# Shaping a nanobody against a glyoxalase-superfamily protein

The target is a Burkholderiales protein of the glyoxalase/bleomycin resistance protein/dioxygenase superfamily.

Target sequence: MQTKINWFEIPSNDFARATRFYETLFDTTLRIEGATADLMQMAIFTSPDGDTCGCITHSEHQKPSSNGTMVYLDAGASIDTVIQRITPAGGKVYVPKTQLPDDIGYMAHFVDTEGNLIGLHAMH

Starting nanobody: EVQLVESGGGLVQAGGSLRLSCAASGFNFMILMATWYRQAPGKEREWVAAIFHHGGTAYADSVKGRFTISRDNSKNTVYLQMNSLKPEDTAVYYCNVLALLKKRKVERYWGQGTQVTVSS

Predicted structure:
């Protein structure tokens, strides 16, 4: 059996702000699921074919941090397109676009609106 | 597919207690969030309590301090402990589950409901 990521969660202090940030970065709409309109909420990253990989969450049990496990999100066709949206959306570029060895692609690090440190990866 | 079966309802006098269970069955799923709702005759369905898969909880103001939601991960079962019951708690109680399925699909399921009647 191979080890794979089944689900990841990005914590938020301000759920709506965090959701808007990631929707802006990836030019997409996240699927909102919650117990009520404003409590116990998840914003789920959903692909066009309906697959999911994780969410933005708001709870007392998980708090934003730059010291936790780092996930690298797929920036799609061009990492530059996503990077250019970070600052206008309210985040901060932490490590700028960096070419990886051979044909592994490019990466970057950013701090989201909540203070989480997140990676990006794309082949171009 | 996931199927939900609520149980533990019944008739109880005011001040009494009941424990509701929501047993989830199916293949290759994880409960992301479980929620109890209730609906009294002629009323809209209202939220009661919720629990995340990692244990975080929330409660409606009308039940806070009296009701406790919990889960047993080994049994895929969610519970609602209802203490200090009042006649206004009389309703059909519904379990709702947001499940992560095979192929990483996320789907929401409802149980059929269980009647709780609190006599004065």
């Amino acid at each position: 059996m191979q080890t794979k990521i089944n689900w990841f969660e990005i914590p938020s202090n301000d759920f709506a702000r965090a959701t808007r940030f990631y929707e802006t970065l990836f030019d997409t709409t996240l699927r909102i699921e919650g117990a009520t309109a404003d409590l116990m909420q998840m914003a789920i990253f959903t692909s066009p074919d309906g697959d999911t990989c994780g969410c933005i969450t708001h709870s007392e049990h998980q708090k934003p941090s730059s010291n936790g496990t780092m996930v690298y999100l797929d920036a799609g066709a061009s990492i530059d397109t996503v990077i250019q949206r970070i600052t206008p959306a309210g985040g901060k570029v932490y490590v700028p676009k960096t070419q990886l060895p051979d044909d592994i692609g490019y990466m970057a690090h950013f701090v989201d609106t909540e203070g989480n440190l997140i990676g990006l990866h794309a082949m171009h | 597919e996931v199927q939900l079966v609520e149980s533990g309802g019944g008739l109880v006098q005011a001040g009494g207690s009941l424990r509701l269970s929501c047993a989830a069955s199916g293949f290759n799923f994880m409960i992301l969030m479980a929620t109890w709702y209730r609906q009294a005759p002629g009323k809209e369905r209202e939220w009661v309590a919720a629990i995340f898969h990692h244990g975080g909880t929330a409660y409606a103001d009308s039940v806070k301090g009296r009701f406790t939601i919990s889960r047993d991960n080994s049994k895929n079962t969610v519970y609602l402990q209802m203490n200090s019951l009042k006649p206004e708690d009389t309703a059909v109680y519904y379990c709702n589950v947001l499940a992560l399925l095979k192929k990483r699909k996320v789907e929401r399921y409802w149980g059929q409901g269980t009647q709780v009647t609190v006599s004065s």

Every structure and every verdict on binding here comes from prediction, not measurement.

## CDR3 at target T52, and the CDR1 side of the interface

In round 1, the R104K change is predicted to be neutral for binding. R104, in the binder's CDR3, rests against target T52 and hydrogen-bonds to it, partly backbone to backbone. Lysine keeps that pairing and adds bonds to the backbones of target I5 and N6, while contacts with target A35 and Q62 lapse elsewhere. The starting nanobody remains the working design.

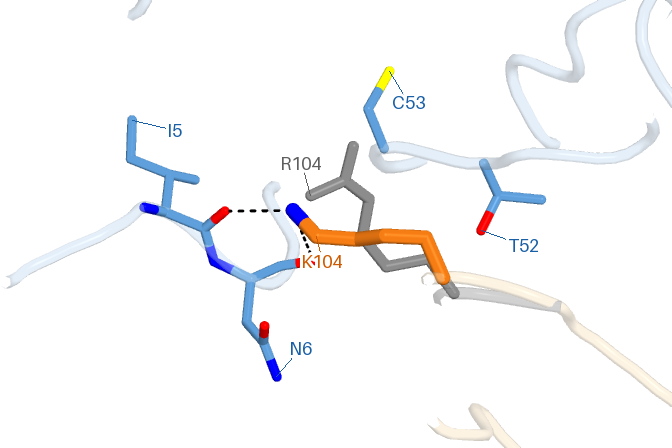
R104K, with the old side chain in gray, the new one in orange, and target I5, N6, T52 and C53 in blue. Here and below, any dashes link polar atoms that lie close in one sampled model; the text follows the consensus of the predictions, so the two can differ.

Round 2 builds M33F from the working design, and the variant is modelled as neither stronger nor weaker. In CDR1, methionine lies against target G34, A35 and M40, whereas phenylalanine meets target E33, G34 and M42. One set of packing contacts seems to substitute for another, and the mutation is set aside.

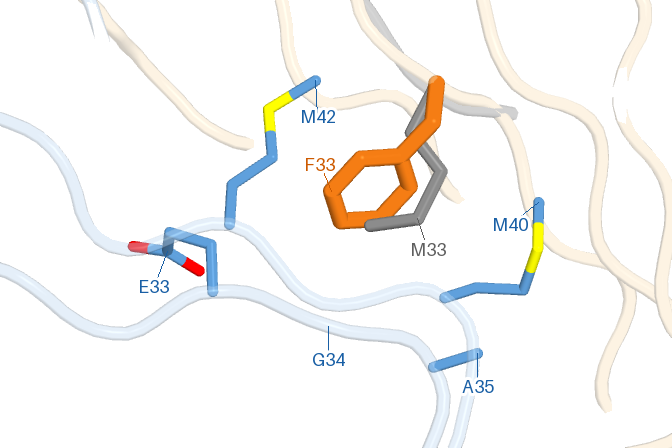
M33F beside target E33, G34, A35, M40 and M42.

Round 3 sets R104T against the working design, and predicted binding is a tie. Threonine is short and uncharged, yet it reproduces arginine's contacts with target T52, which suggests that the long, charged side chain is dispensable. The working design is unchanged.

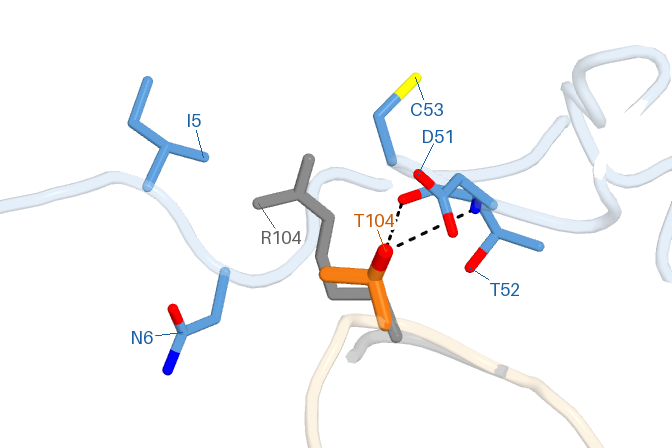
R104T near target N6, D51 and T52.

In round 4, the L32Y/I51A/L98T change hurts predicted binding severely. Beforehand, binder L32 sits against target W7 and M42, binder I51 in CDR2 grazes target M40, and binder L98 in CDR3 leans on target E33. The variant cannot be placed reliably on the target, so its contacts are unknown. Tyrosine may crowd the interface, or the smaller residues may remove support, but no single mutation can be blamed. All are discarded.

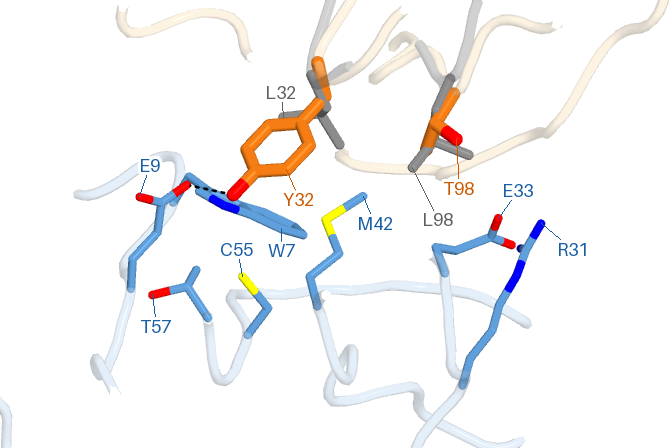
L32Y and L98T among target W7, E9, R31, E33 and M42.

The R104E variant of round 5 is expected to bind neither more nor less strongly than the working design. Despite the reversed charge, the backbone bonds and packing with target T52 survive, although binder L32 loses touch with target M42. With lysine, threonine and glutamate all tolerated, position 104 appears to work mainly through its backbone. The mutation is not kept.

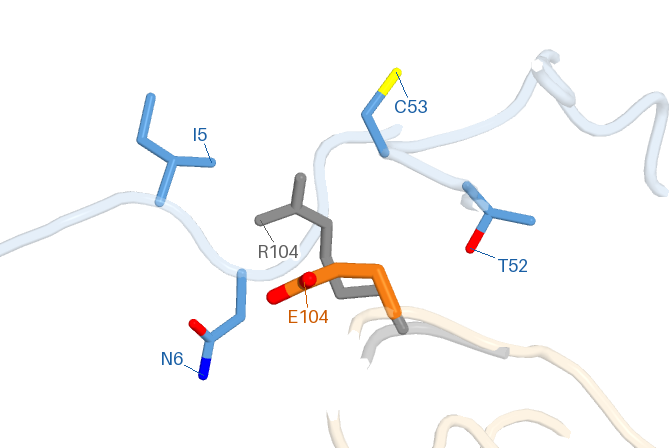
R104E beside target I5, N6, T52 and C53.

Round 6 compares M33F/K103S/R104K with the working design, and the predicted advantage goes to the variant. Binder F33 packs against only target G34, where methionine also reached A35 and M40. Binder S103, like the lysine before it, just brushes target D51. Binder K104 preserves the backbone pairing with target T52 and now lies against D51.

These contacts do not readily explain the gain. M33F and R104K are each neutral alone, and K103S is untested alone, so either the serine or the combination could be responsible. The triple mutant becomes the working design.

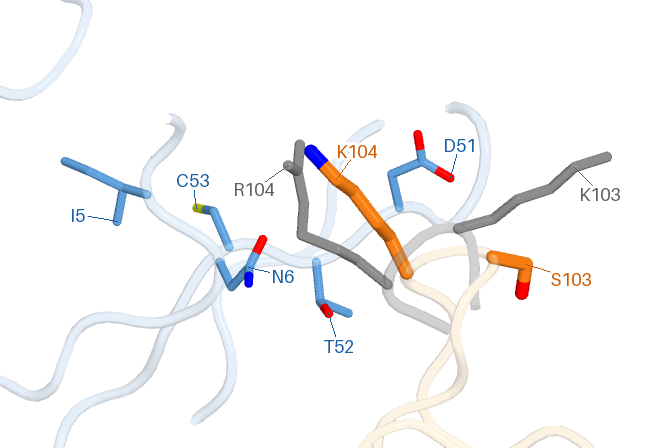
K103S and R104K near target N6, D51 and T52.

## Around target R31 and E33

In round 7, the F33I change leaves computed binding about level. Isoleucine gives up the ring's contact with target G34 and settles against target E33 and M42. Binder position 33 apparently accepts hydrophobic side chains of several shapes. F33 stays.

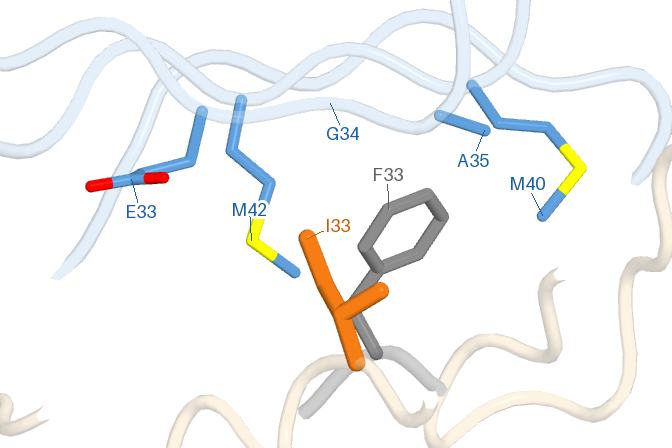
F33I with target E33, G34, A35, M40 and M42.

Round 8 makes R108Y from the working design, giving a binder predicted to be no stronger and no weaker. The CDR3 arginine forms a salt bridge with target E33, which tyrosine replaces with a hydrogen bond and packing. That seems an adequate exchange, even though CDR2 sheds contacts with target S59 and M40. R108 is retained.

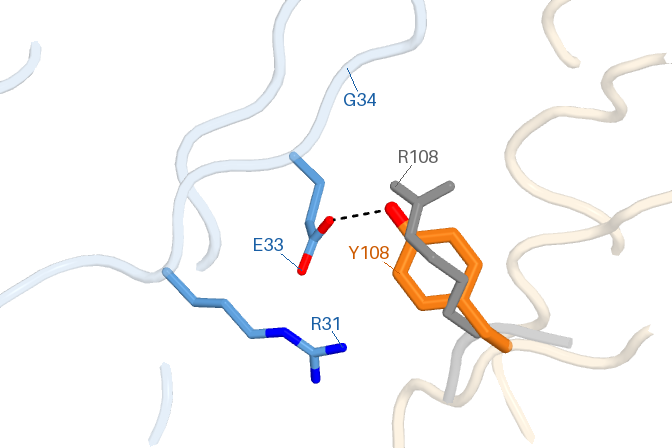
R108Y beside target R31, E33 and G34.

Round 9 weighs V106D against the working design, and the working design holds a large predicted advantage. Binder V106 nestles among target W7, R31, I44 and T52, with its backbone hydrogen-bonded to R31. The aspartate variant yields no trustworthy bound arrangement. A likely reason is the cost of stripping water from a carboxylate in a site suited to nonpolar packing, even with an arginine nearby. V106 stays.

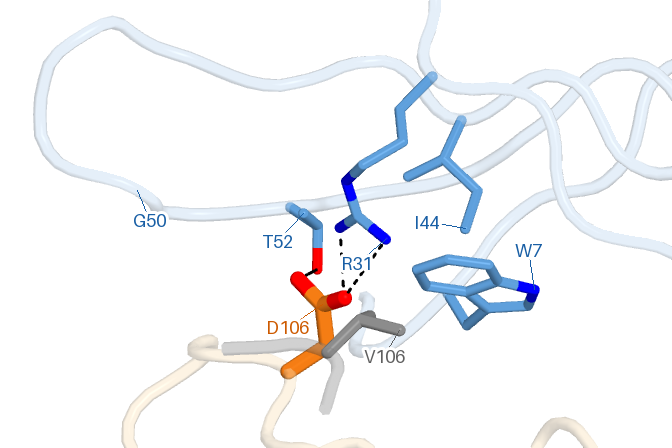
V106D among target W7, R31, I44, G50 and T52.

## Contacts along target A35, N6, E33 and W7

In round 10, the A50V change is neutral for modelled binding. This CDR2 alanine scarcely reaches target A35 and M40, and the larger valine packs against both. Binder F52 meanwhile loses contact with target S59, which may offset the added packing. The working design keeps A50.

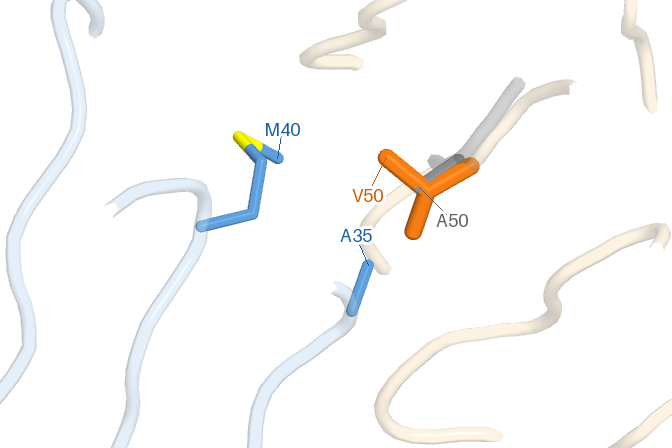
A50V next to target A35 and M40.

The F29N variant, built in round 11, is predicted to be neither stronger nor weaker than the working design. The CDR1 phenylalanine touches target N6, while asparagine finds no lasting partner on the target. The ring's contact therefore seems to contribute little. The mutation is not carried forward.

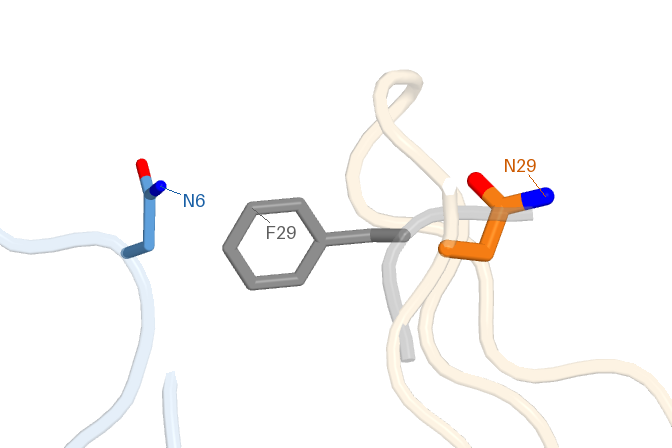
F29N next to target N6.

Round 12 pits L98Y against the working design, and predicted binding favors the working design. Tyrosine keeps leucine's packing against target E33 and adds a hydrogen bond to it, but binder R108 loses its salt bridge to that same glutamate. Since R108Y gives up the bridge without penalty, its loss may not be the whole cause; the bulky ring may also crowd the site. L98 stays.

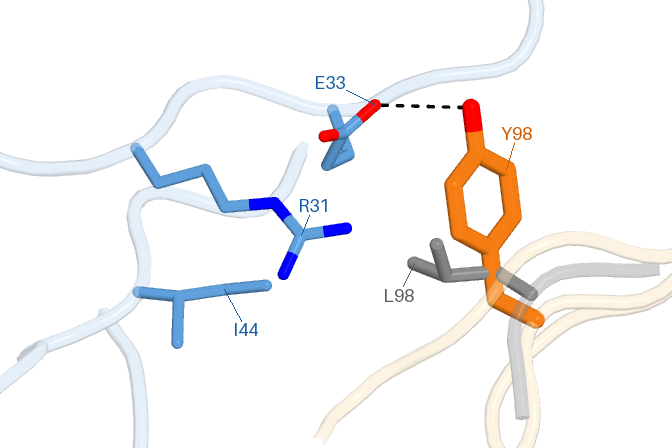
L98Y with target R31, E33 and I44.

In round 13, the L32E change is computed to hurt binding. Glutamate still meets target W7, but it loses leucine's contact with target M42 and brings a negative charge close to target E9. Repulsion is the likelier cause, because the M42 contact also disappears in round 5 at no evident cost. L32 is retained.

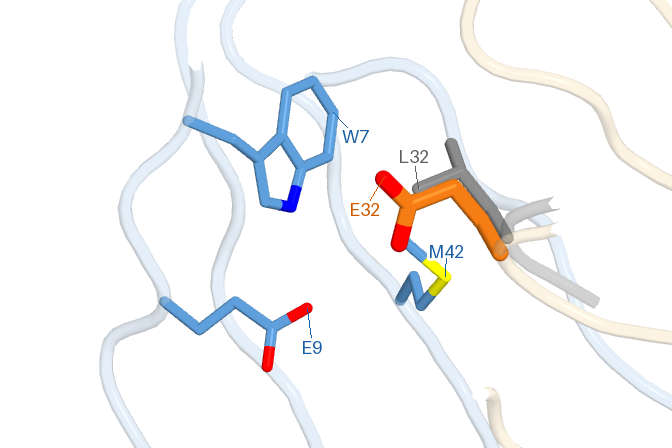
L32E beside target W7, E9 and M42.

## CDR2 and the target loop from H58 to Q62

Round 14 builds F52Q from the working design, and the variant is predicted to be the stronger binder. Binder F52 packs against target M40, Q41, M42 and S59, whereas glutamine only skims target M40, T57, H58 and S59. Elsewhere, binder F33 picks up target Q41 and M42, binder T35 gains a hydrogen bond to the backbone of target A35, and binder A58 parts from target M40.

The benefit may thus be indirect, with removal of one ring letting CDR1 seat more closely. F52Q joins the working design.

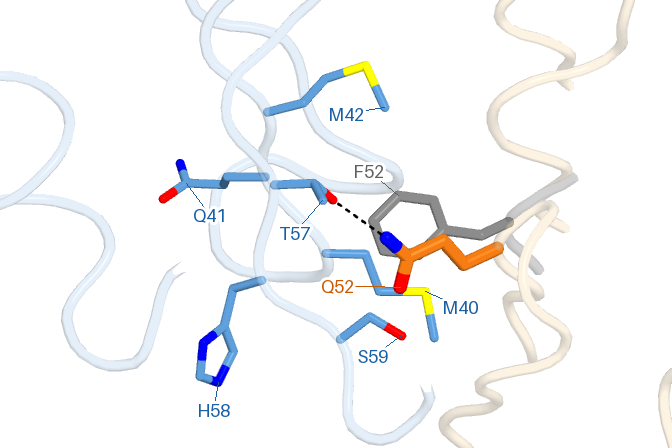
F52Q among target M40, Q41, M42, T57, H58 and S59.

Round 15 matches G56D against the working design, and the advantage in predicted binding lies with the variant. Binder G56 offers only a backbone hydrogen bond to target H61. Aspartate instead rests against target S59 and hydrogen-bonds both to it and to the backbone of target E60. Binder Q52 also gains a bond to the backbone of target H58, while binder H54 loses its bond to target S59 and binder A50 its contact with target M40.

A short carboxylate is a good acceptor for hydroxyl and backbone amide groups, which plausibly explains its fit to this loop. G56D is carried forward.

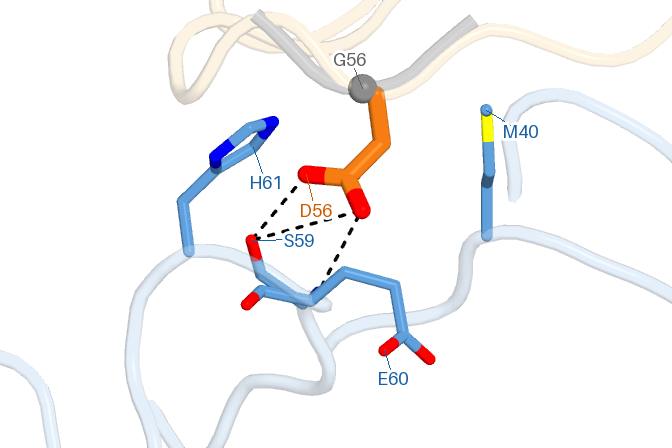
G56D near target M40, S59, E60 and H61.

## The interface as a whole

The best design carries M33F/F52Q/G56D/K103S/R104K. Its complex is modelled with confidence, and it is predicted to bind far better than the starting nanobody.

Final nanobody: EVQLVESGGGLVQAGGSLRLSCAASGFNFMILFATWYRQAPGKEREWVAAIQHHGDTAYADSVKGRFTISRDNSKNTVYLQMNSLKPEDTAVYYCNVLALLKSKKVERYWGQGTQVTVSS

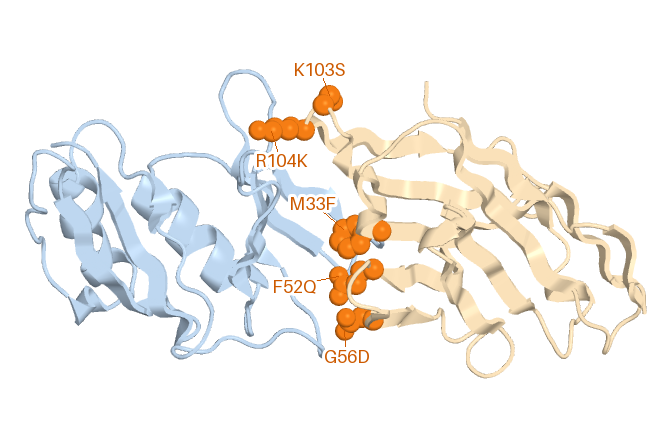
The final complex, with the target in pale blue, the binder in pale orange, and side chains that differ from the start as orange spheres.

The predictions favor aliphatic side chains at binder positions 106, 32 and 98: valine among target W7, R31, I44 and T52, leucine against target M42, and leucine against target E33. Binder position 33 takes a range of hydrophobic residues, position 108 can engage target E33 with arginine or tyrosine, and position 104 pairs its backbone with target T52 with every side chain tried. S103 is favored as tested, together with F33 and K104.

Toward the target loop from H58 to Q62, the predictions prefer polar CDR2 residues: glutamine over phenylalanine at binder position 52 and aspartate over glycine at 56, alongside the unmutated H53 and H54, which hydrogen-bond to target E9. They disfavor a carboxylate at binder position 106 or 32, tyrosine at 98, and the L32Y/I51A/L98T combination.